The target is a DUF952 domain-containing protein from Alphaproteobacteria.

Target sequence: MIENTPEFVYRLASAEEWRQAQETGALPRRDIDVKDGYFHLSTREQALKTARLHFAGATDLVALEIPLAAIADKVKFELAPKRGEAFPHYHGDLLSSHVRKAIRLEPNGAAFSFGGDQ

Starting minibinder sequence: SEEEEDEEEEEGLSPEERLRRIVRAMRLNKLVILLRLKRRGASREDYERVKRMLEREINEFIREFKQEYLQ

The predicted pose of the binder on its target:
């Protein structure tokens, strides 16, 4: 069976964080990104689980959709031992111009789903 | 937060599941390497050569892993 290969990776952000990034041109690093030295990104499925685990109840959460090709020069997928999955780690500055679109994550109880486009 | 990357414990993974996860990571990084080559304008010949090399590396890893851990 052929495994699904991602065309896009995602950065979770608040709507306000994304609005500010569009003004400054760059996405901010979180404490974990500074500590590890790279932006933590997700595949589509990983993003939903991360939202459930870390952002439960958030009403202003967006998934910033980034074409993998746009950041390929500085991306590496690395196995996270505790999650048992490879996660995309981006070693450059993450720019608002890298983002193809912001997709609202709609809460449903403790979980989330991708909302309508735009 | 610590949970964005490695919240869940990996305890109890079978060798088969470990293999699948490692191979998935290798295939994702193969994709990244090929995307870089395409963006940098690599010739079709160089692209195909690297693609075949990476495919061989993954297949060799699978064979060796199975031989060592799955009998």
């Amino acid at each position: 069976m052929i495994e699904n290969t991602p065309e896009f990776v995602y950065r979770l952000a608040s709507a306000e964080e994304w609005r500010q990034a569009q003004e400054t041109g760059a996405l901010p690093r979180r404490d974990i990104d500074v500590k590890d030295g790279y932006f933590h990104l997700s595949t589509r499925e990983q993003a939903l689980k991360t939202a459930r685990l870390h952002f439960a109840g958030a009403t202003d959460l967006v998934a910033l959709e980034i074409p993998l090709a746009a950041i390929a020069d500085k991306v590496k997928f690395e196995l996270a031992p505790k999650r048992g999955e490879a996660f995309p780690h981006y070693h450059g500055d993450l720019l608002s111009s890298h983002v193809r679109k912001a997709i609202r994550l709609e809460p449903n109880g403790a979980a989330f789903s991708f909302g309508g486009d735009q | 937060s610590e949970e964005e990357e490695d919240e869940e414990e990996e305890e109890g993974l079978s060798p088969e599941e470990r293999l699948r996860r490692i191979v998935r990571a290798m295939r994702l990084n193969k994709l990244v390497i090929l995307l870089r080559l395409k963006r940098r304008g690599a010739s079709r010949e160089d692209y195909e050569r690297v693609k075949r090399m990476l495919e061989r590396e993954i297949n060799e890893f699978i064979r060796e892993f199975k031989q060592e851990y799955l009998q």

All structures and binding outcomes described here come from computational prediction, and none is a measurement.

The first design carries D6E, which probably leaves the binder holding the target just as tightly. D6, in the binder's acidic N-terminal loop, only grazes target R83. Glutamate keeps the charge and adds a methylene group, and it brushes target K49 and L53 instead. One marginal contact replaces another, and the starting sequence remains the working design.

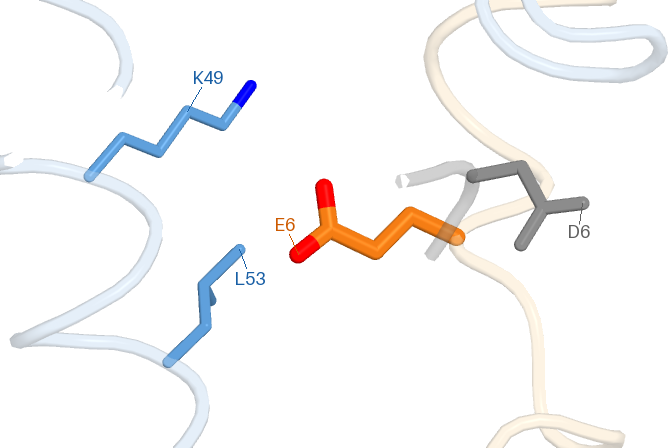
Close-up of D6E with target K49 and L53, the old binder laid onto the new pose; the old side chain is gray, the new one orange and target residues blue. Here and below, any dashes link polar atoms that lie close in one sampled model; the text goes by what most predictions agree on, which may be fewer bonds.

E10K is predicted to give an equally good binder. E10, further along the same loop, lies at the edge of contact with target P81, K82 and G84. The lysine rests against target K82, which also brings like charges together. The added contact and the repulsion may offset each other, or both may matter little in an exposed loop. The mutation is not kept.

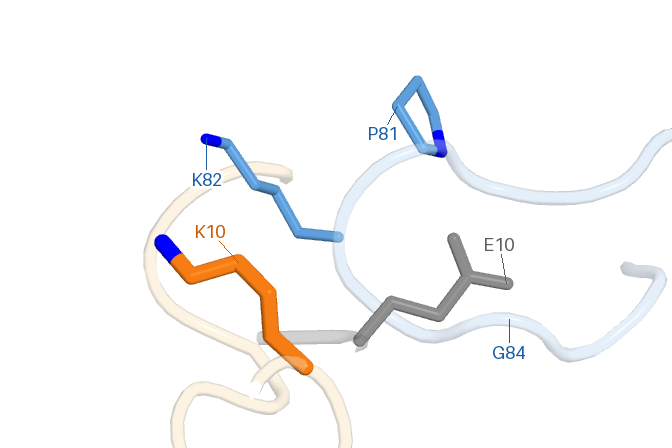
Close-up of E10K with target P81, K82 and G84.

In terms of binding, L28S presumably makes the binder inferior to the working design. L28, in the binder's first helix, sits against target P6 and F77. Serine still reaches F77 but loses P6, and the pose shifts. Binder S1 now meets target I32, and binder R21 forms a hydrogen bond to the backbone of target R83, but these gains do not make up the difference. A small polar side chain is probably a poor cover for the nonpolar proline and phenylalanine rings, and L28 is retained.

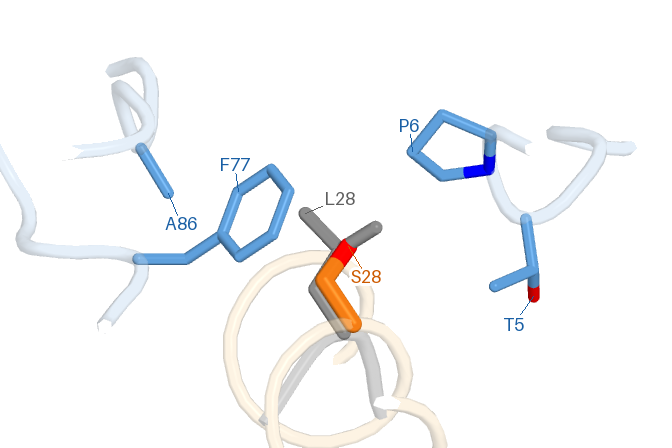
Close-up of L28S with target T5, P6, F77 and A86.

For A25D, the binding prediction is greatly weakened relative to the working design. A25, in the same helix, places its methyl group against L79 on a target strand. With aspartate, no reliable bound arrangement emerges, so there are no new contacts to examine. A likely cause is the cost of stripping water from a carboxylate and pressing it against a hydrophobic side chain. The mutation is discarded.

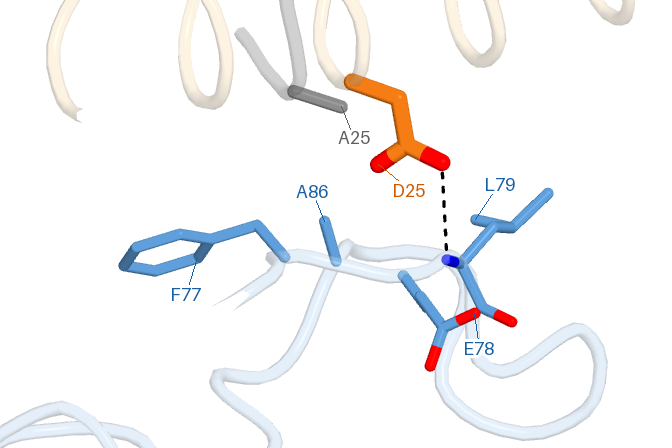
Close-up of A25D with target F77, E78, L79 and A86.

As for E4A, the modelled binder ends up binding about as well as before. Loop residue E4 makes only glancing contact with target I32 and R83, and alanine makes no lasting contact at all. Elsewhere, binder R21 gains a hydrogen bond to the backbone of target R83. The glutamate appears dispensable, but removing it brings no advantage, and the working design is unchanged.

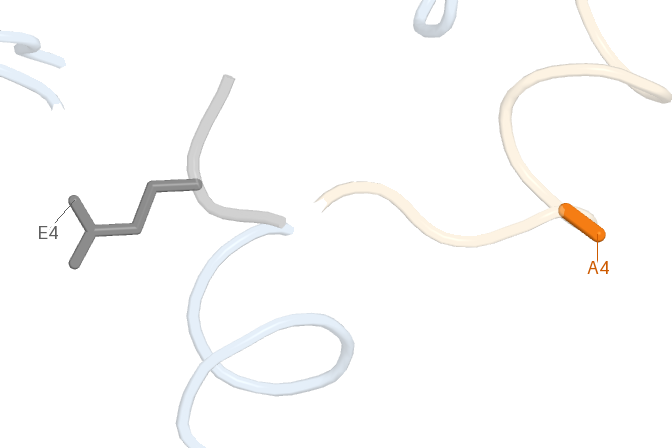
Close-up of E4A, the old binder laid onto the new pose, with no target residue near enough to be drawn.

It seems from the prediction that the N29T variant binds the target far less strongly than the working design. N29, in the first helix, lies against target F77 and forms a hydrogen bond to its backbone. The threonine variant cannot be placed on the target with confidence. Threonine is also polar, but it is shorter and branches close to the main chain, so its hydroxyl may be unable to stand in for the asparagine amide. N29 stays.

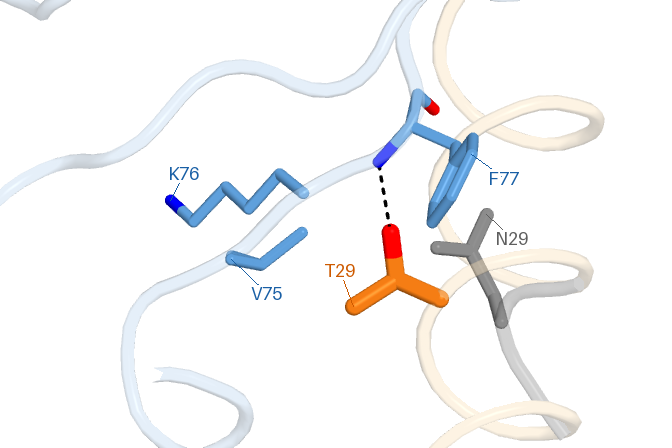
Close-up of N29T with target V75, K76 and F77.

E4R probably leaves the strength of binding where it was. Whereas the glutamate only skims target I32 and R83, the longer arginine settles against I32, and the hydrogen bond from binder R21 to the target R83 backbone appears again. Acidic, small and basic residues all fare alike at position 4, which suggests that it contributes little. The mutation is not adopted.

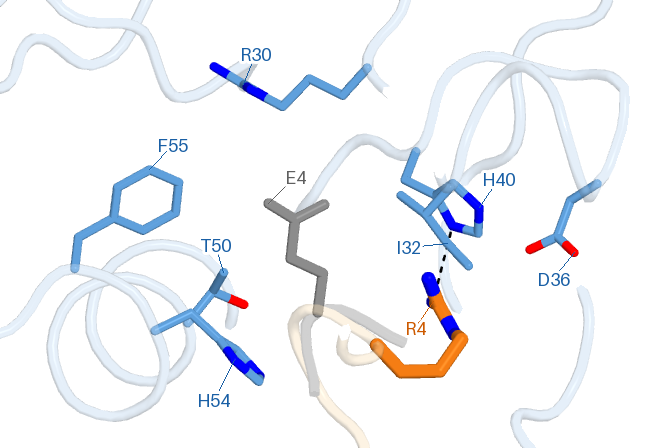
Close-up of E4R with target R30, I32, D36, H40, T50, H54 and F55.

E9Y is expected to yield a binder as good as the working design. E9, in the loop, has faint contact with target P81 and K82, while the tyrosine lies against target K49. An aromatic ring can pair well with the hydrocarbon stem of a lysine, but such a contact from a presumably mobile loop seems to be worth little. E9 is retained.

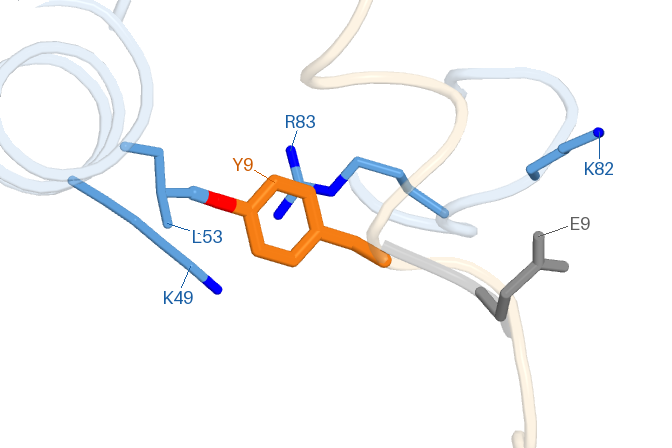
Close-up of E9Y with target K49, L53, K82 and R83.

With E5S, predicted binding is on par with that of the working design. Loop residue E5 has no persistent partner on the target, and serine only just reaches target K82. Shortening the side chain and removing its charge therefore has little to disturb, and the mutation is not carried forward.

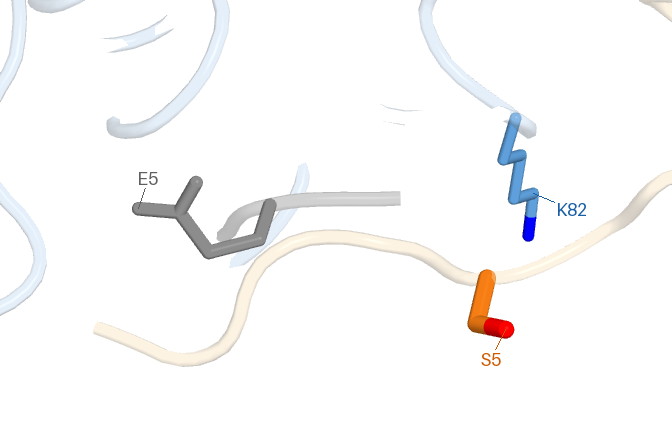
Close-up of E5S with target K82, the old binder laid onto the new pose.

For E5R, the computed binding is unchanged relative to the working design. The mutation replaces the same unengaged glutamate with an arginine, which comes near the like charge of target K35. That proximity carries no evident penalty, perhaps because both side chains can move apart in solvent. E5 stays in place.

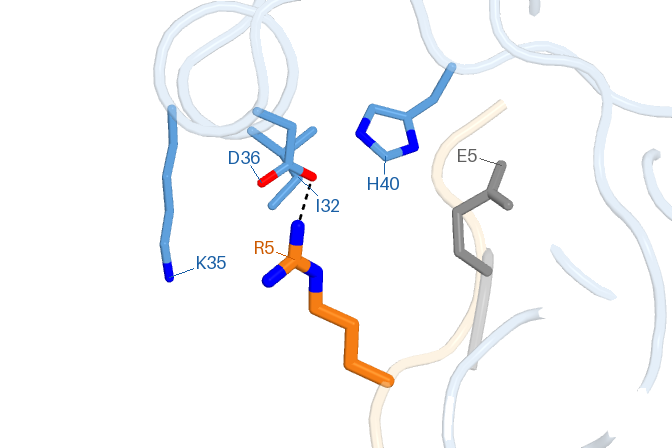
Close-up of E5R with target I32, K35, D36 and H40, the old binder laid onto the new pose.

With E3K, the binder is predicted to bind about as well as before. Binder E3 uses its backbone to form a hydrogen bond with target R83. The lysine variant lacks this bond and only brushes target H54. Since neither the charge reversal nor the lost bond changes the outcome, this part of the loop is unlikely to anchor the complex. The working design remains the starting sequence.

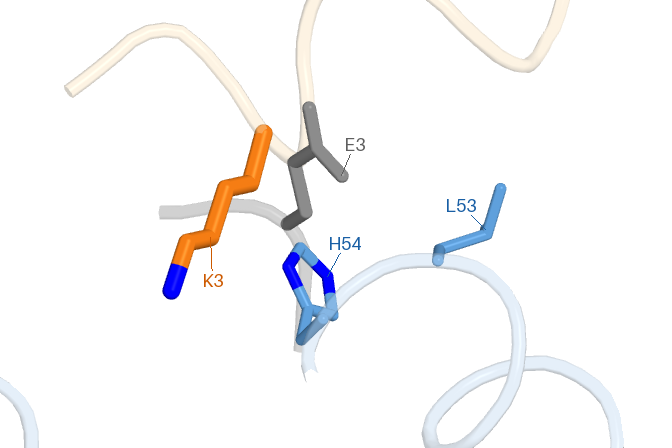
Close-up of E3K with target L53 and H54.

The N29D variant appears, in the model, to bind the target much less strongly than the working design. The asparagine's contact with target F77 and its hydrogen bond to that residue's backbone give way to a complex with no dependable geometry. Aspartate has nearly the same shape as asparagine, but it is charged and its side chain cannot donate a hydrogen bond. Together with N29T, this suggests that the site needs a neutral donor with the reach of the amide. The mutation is rejected.

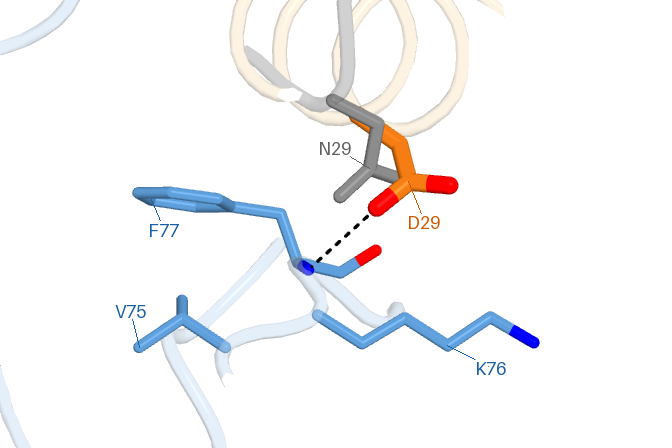
Close-up of N29D with target V75, K76 and F77.

D6S probably leaves the binder attached just as tightly. Serine, like the aspartate it replaces, makes only slight contact with target R83. Neither lengthening this side chain nor removing its charge has a clear effect, so the working design does not seem to rely on an attraction here. D6 is kept.

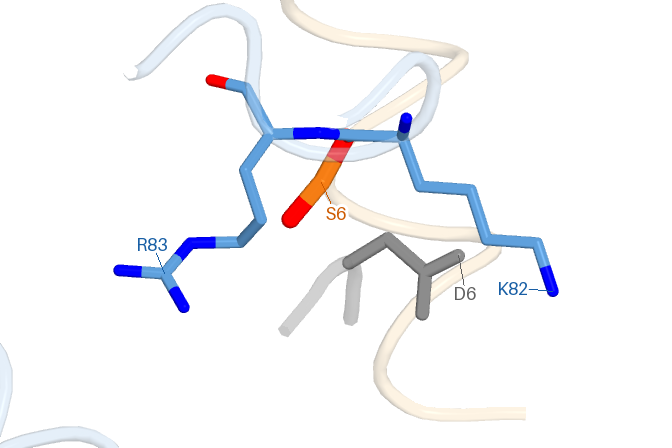
Close-up of D6S with target K82 and R83, the old binder laid onto the new pose.

L31H is predicted to make a much stronger binder. L31, in the first helix, lies against target T5 and L68, and histidine keeps the contact with T5 while giving up L68. Its flat, partly polar ring may suit the surroundings of a threonine better than leucine does. However, no new hydrogen bond is seen for it, and the contacts do not explain the size of the gain. The L31H variant becomes the working design.

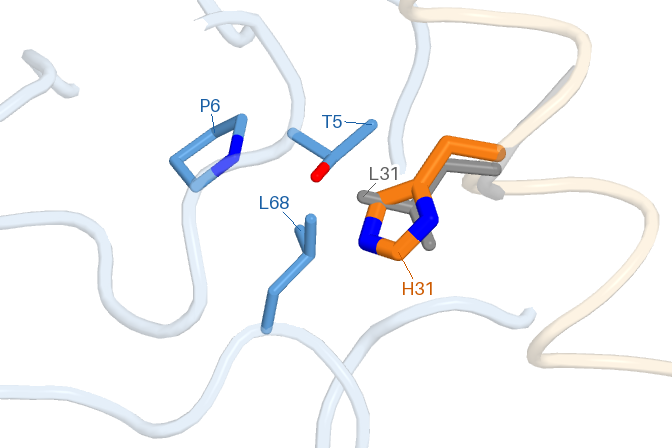
Close-up of L31H with target T5, P6 and L68.

In binding terms, adding R27Q presumably leaves the binder level with the new working design. Helix residue R27 forms a salt bridge with target E3 in the starting complex, but it has no stable target contact once H31 is present. Glutamine has none either, and elsewhere binder E10 loses its contact with target P81. The positive charge seems unnecessary in this background, and the mutation is not taken up.

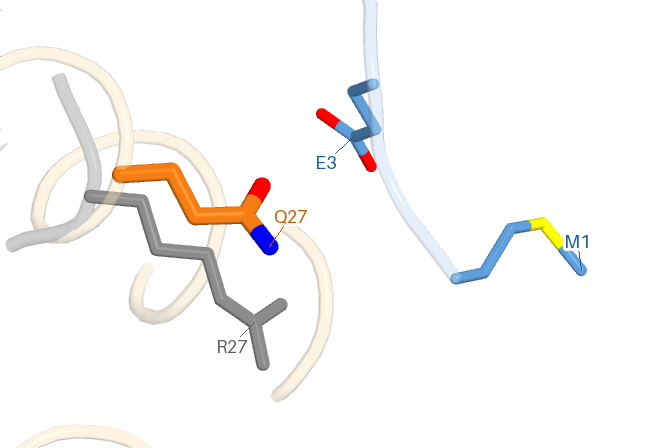
Close-up of R27Q with target M1 and E3.

For E2D, the binding prediction again matches that of the working design. Loop residue E2 lightly touches target T50, H54 and R83, whereas the shorter aspartate sits more firmly against H54. Binder E10 again loses its contact with target P81. These small rearrangements conserve the charge and bring no net benefit, so E2 is retained.

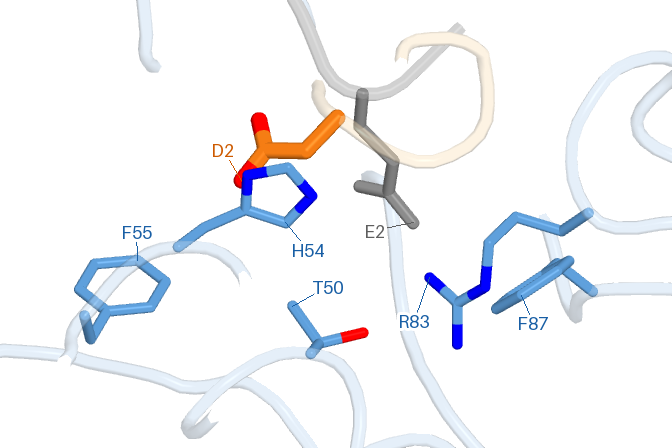
Close-up of E2D with target T50, H54, F55, R83 and F87.

As for E9D, modelled binding ends up much as before. E9 has no consistent target contact in the working design, and aspartate only grazes target K82. Binder R24 also gains a hydrogen bond to the backbone of target E3, without evident benefit. As with tyrosine earlier, position 9 seems indifferent to the change, which is not kept.

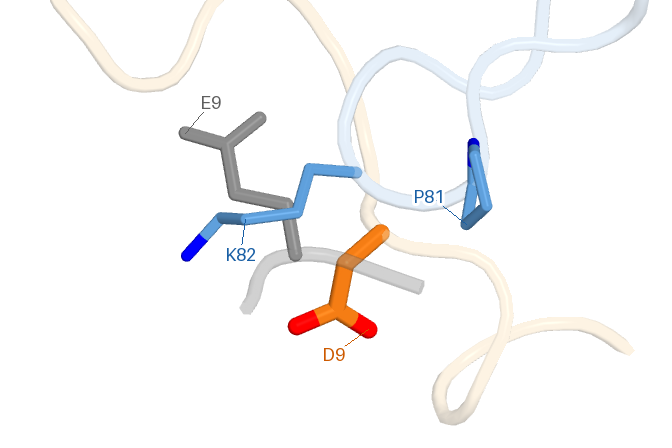
Close-up of E9D with target P81 and K82.

The prediction suggests that the A25M variant binds the target more strongly than the working design. Alanine reaches only target L79, while methionine extends across target F77, E78, L79 and A86. Its flexible, nonpolar side chain probably fills space along the target's strands that alanine leaves open. This reading also fits A25D: the site has room for a larger residue but appears to disfavor a short, charged one. A25M joins L31H in the working design.

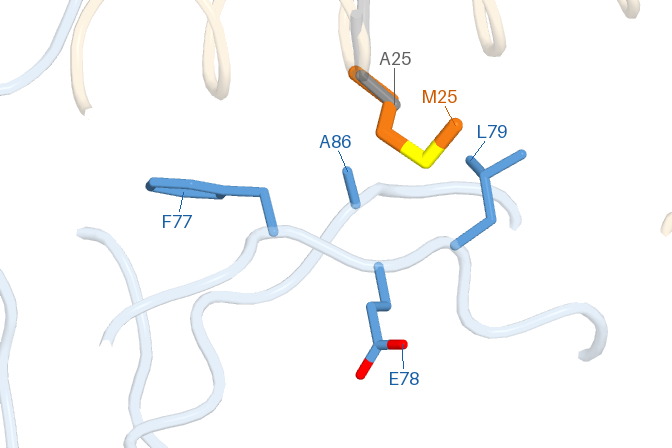
Close-up of A25M with target F77, E78, L79 and A86.

R40Y probably leaves the binder gripping the target just as tightly. Helix residue R40, which forms a salt bridge with target D73 in the starting complex, is only loosely in touch with it in the working design. Tyrosine lies against D73 and forms a hydrogen bond to it, but binder V32 loses its contact with target L68. The gain at the edge of the interface may be balanced by that loss nearer the center. The mutation is not adopted.

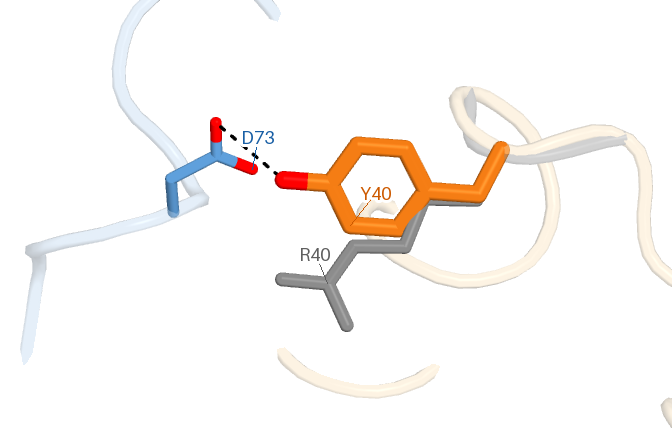
Close-up of R40Y with target D73.

The best design overall carries A25M and L31H and is predicted to bind far better than the starting design, with a confidently modelled interface.

Final minibinder sequence: SEEEEDEEEEEGLSPEERLRRIVRMMRLNKHVILLRLKRRGASREDYERVKRMLEREINEFIREFKQEYLQ

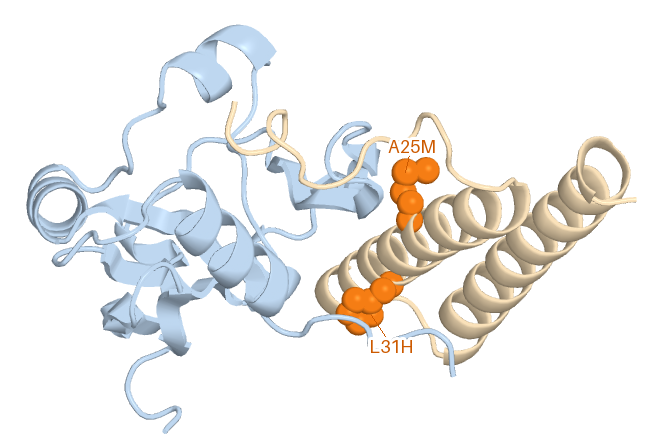
The whole final complex, with the target in pale blue, the binder in pale orange and the side chains that differ from the start as orange spheres.

For this target, the predictions favor a helix laid across the strand from V75 to L79 and the neighboring surface formed by T5, P6 and L68. On the binder, they favor methionine at position 25 to cover target F77, L79 and A86, and a sizeable nonpolar residue such as leucine at 28 against target P6 and F77. Asparagine is preferred at 29 for its hydrogen bond to the target F77 backbone, and histidine over leucine at 31 beside target T5. Binder V32 and L35 add nonpolar contact around target L68, while R36 and R39 form hydrogen bonds to the backbone of target A69, A70, A72 and V75. These binder positions are not varied, so their role is inferred from the structure alone.

The changes to avoid, according to the predictions, are aspartate at 25, serine at 28, and threonine or aspartate at 29. Binder positions 27 and 40 tolerate the substitutions tried. The acidic N-terminal loop touches target H40, H54, R83, F87 and H89 in the final model, yet no mutation tried in that loop clearly alters predicted binding. The computed gains come from the helix face that meets the target around F77 and T5.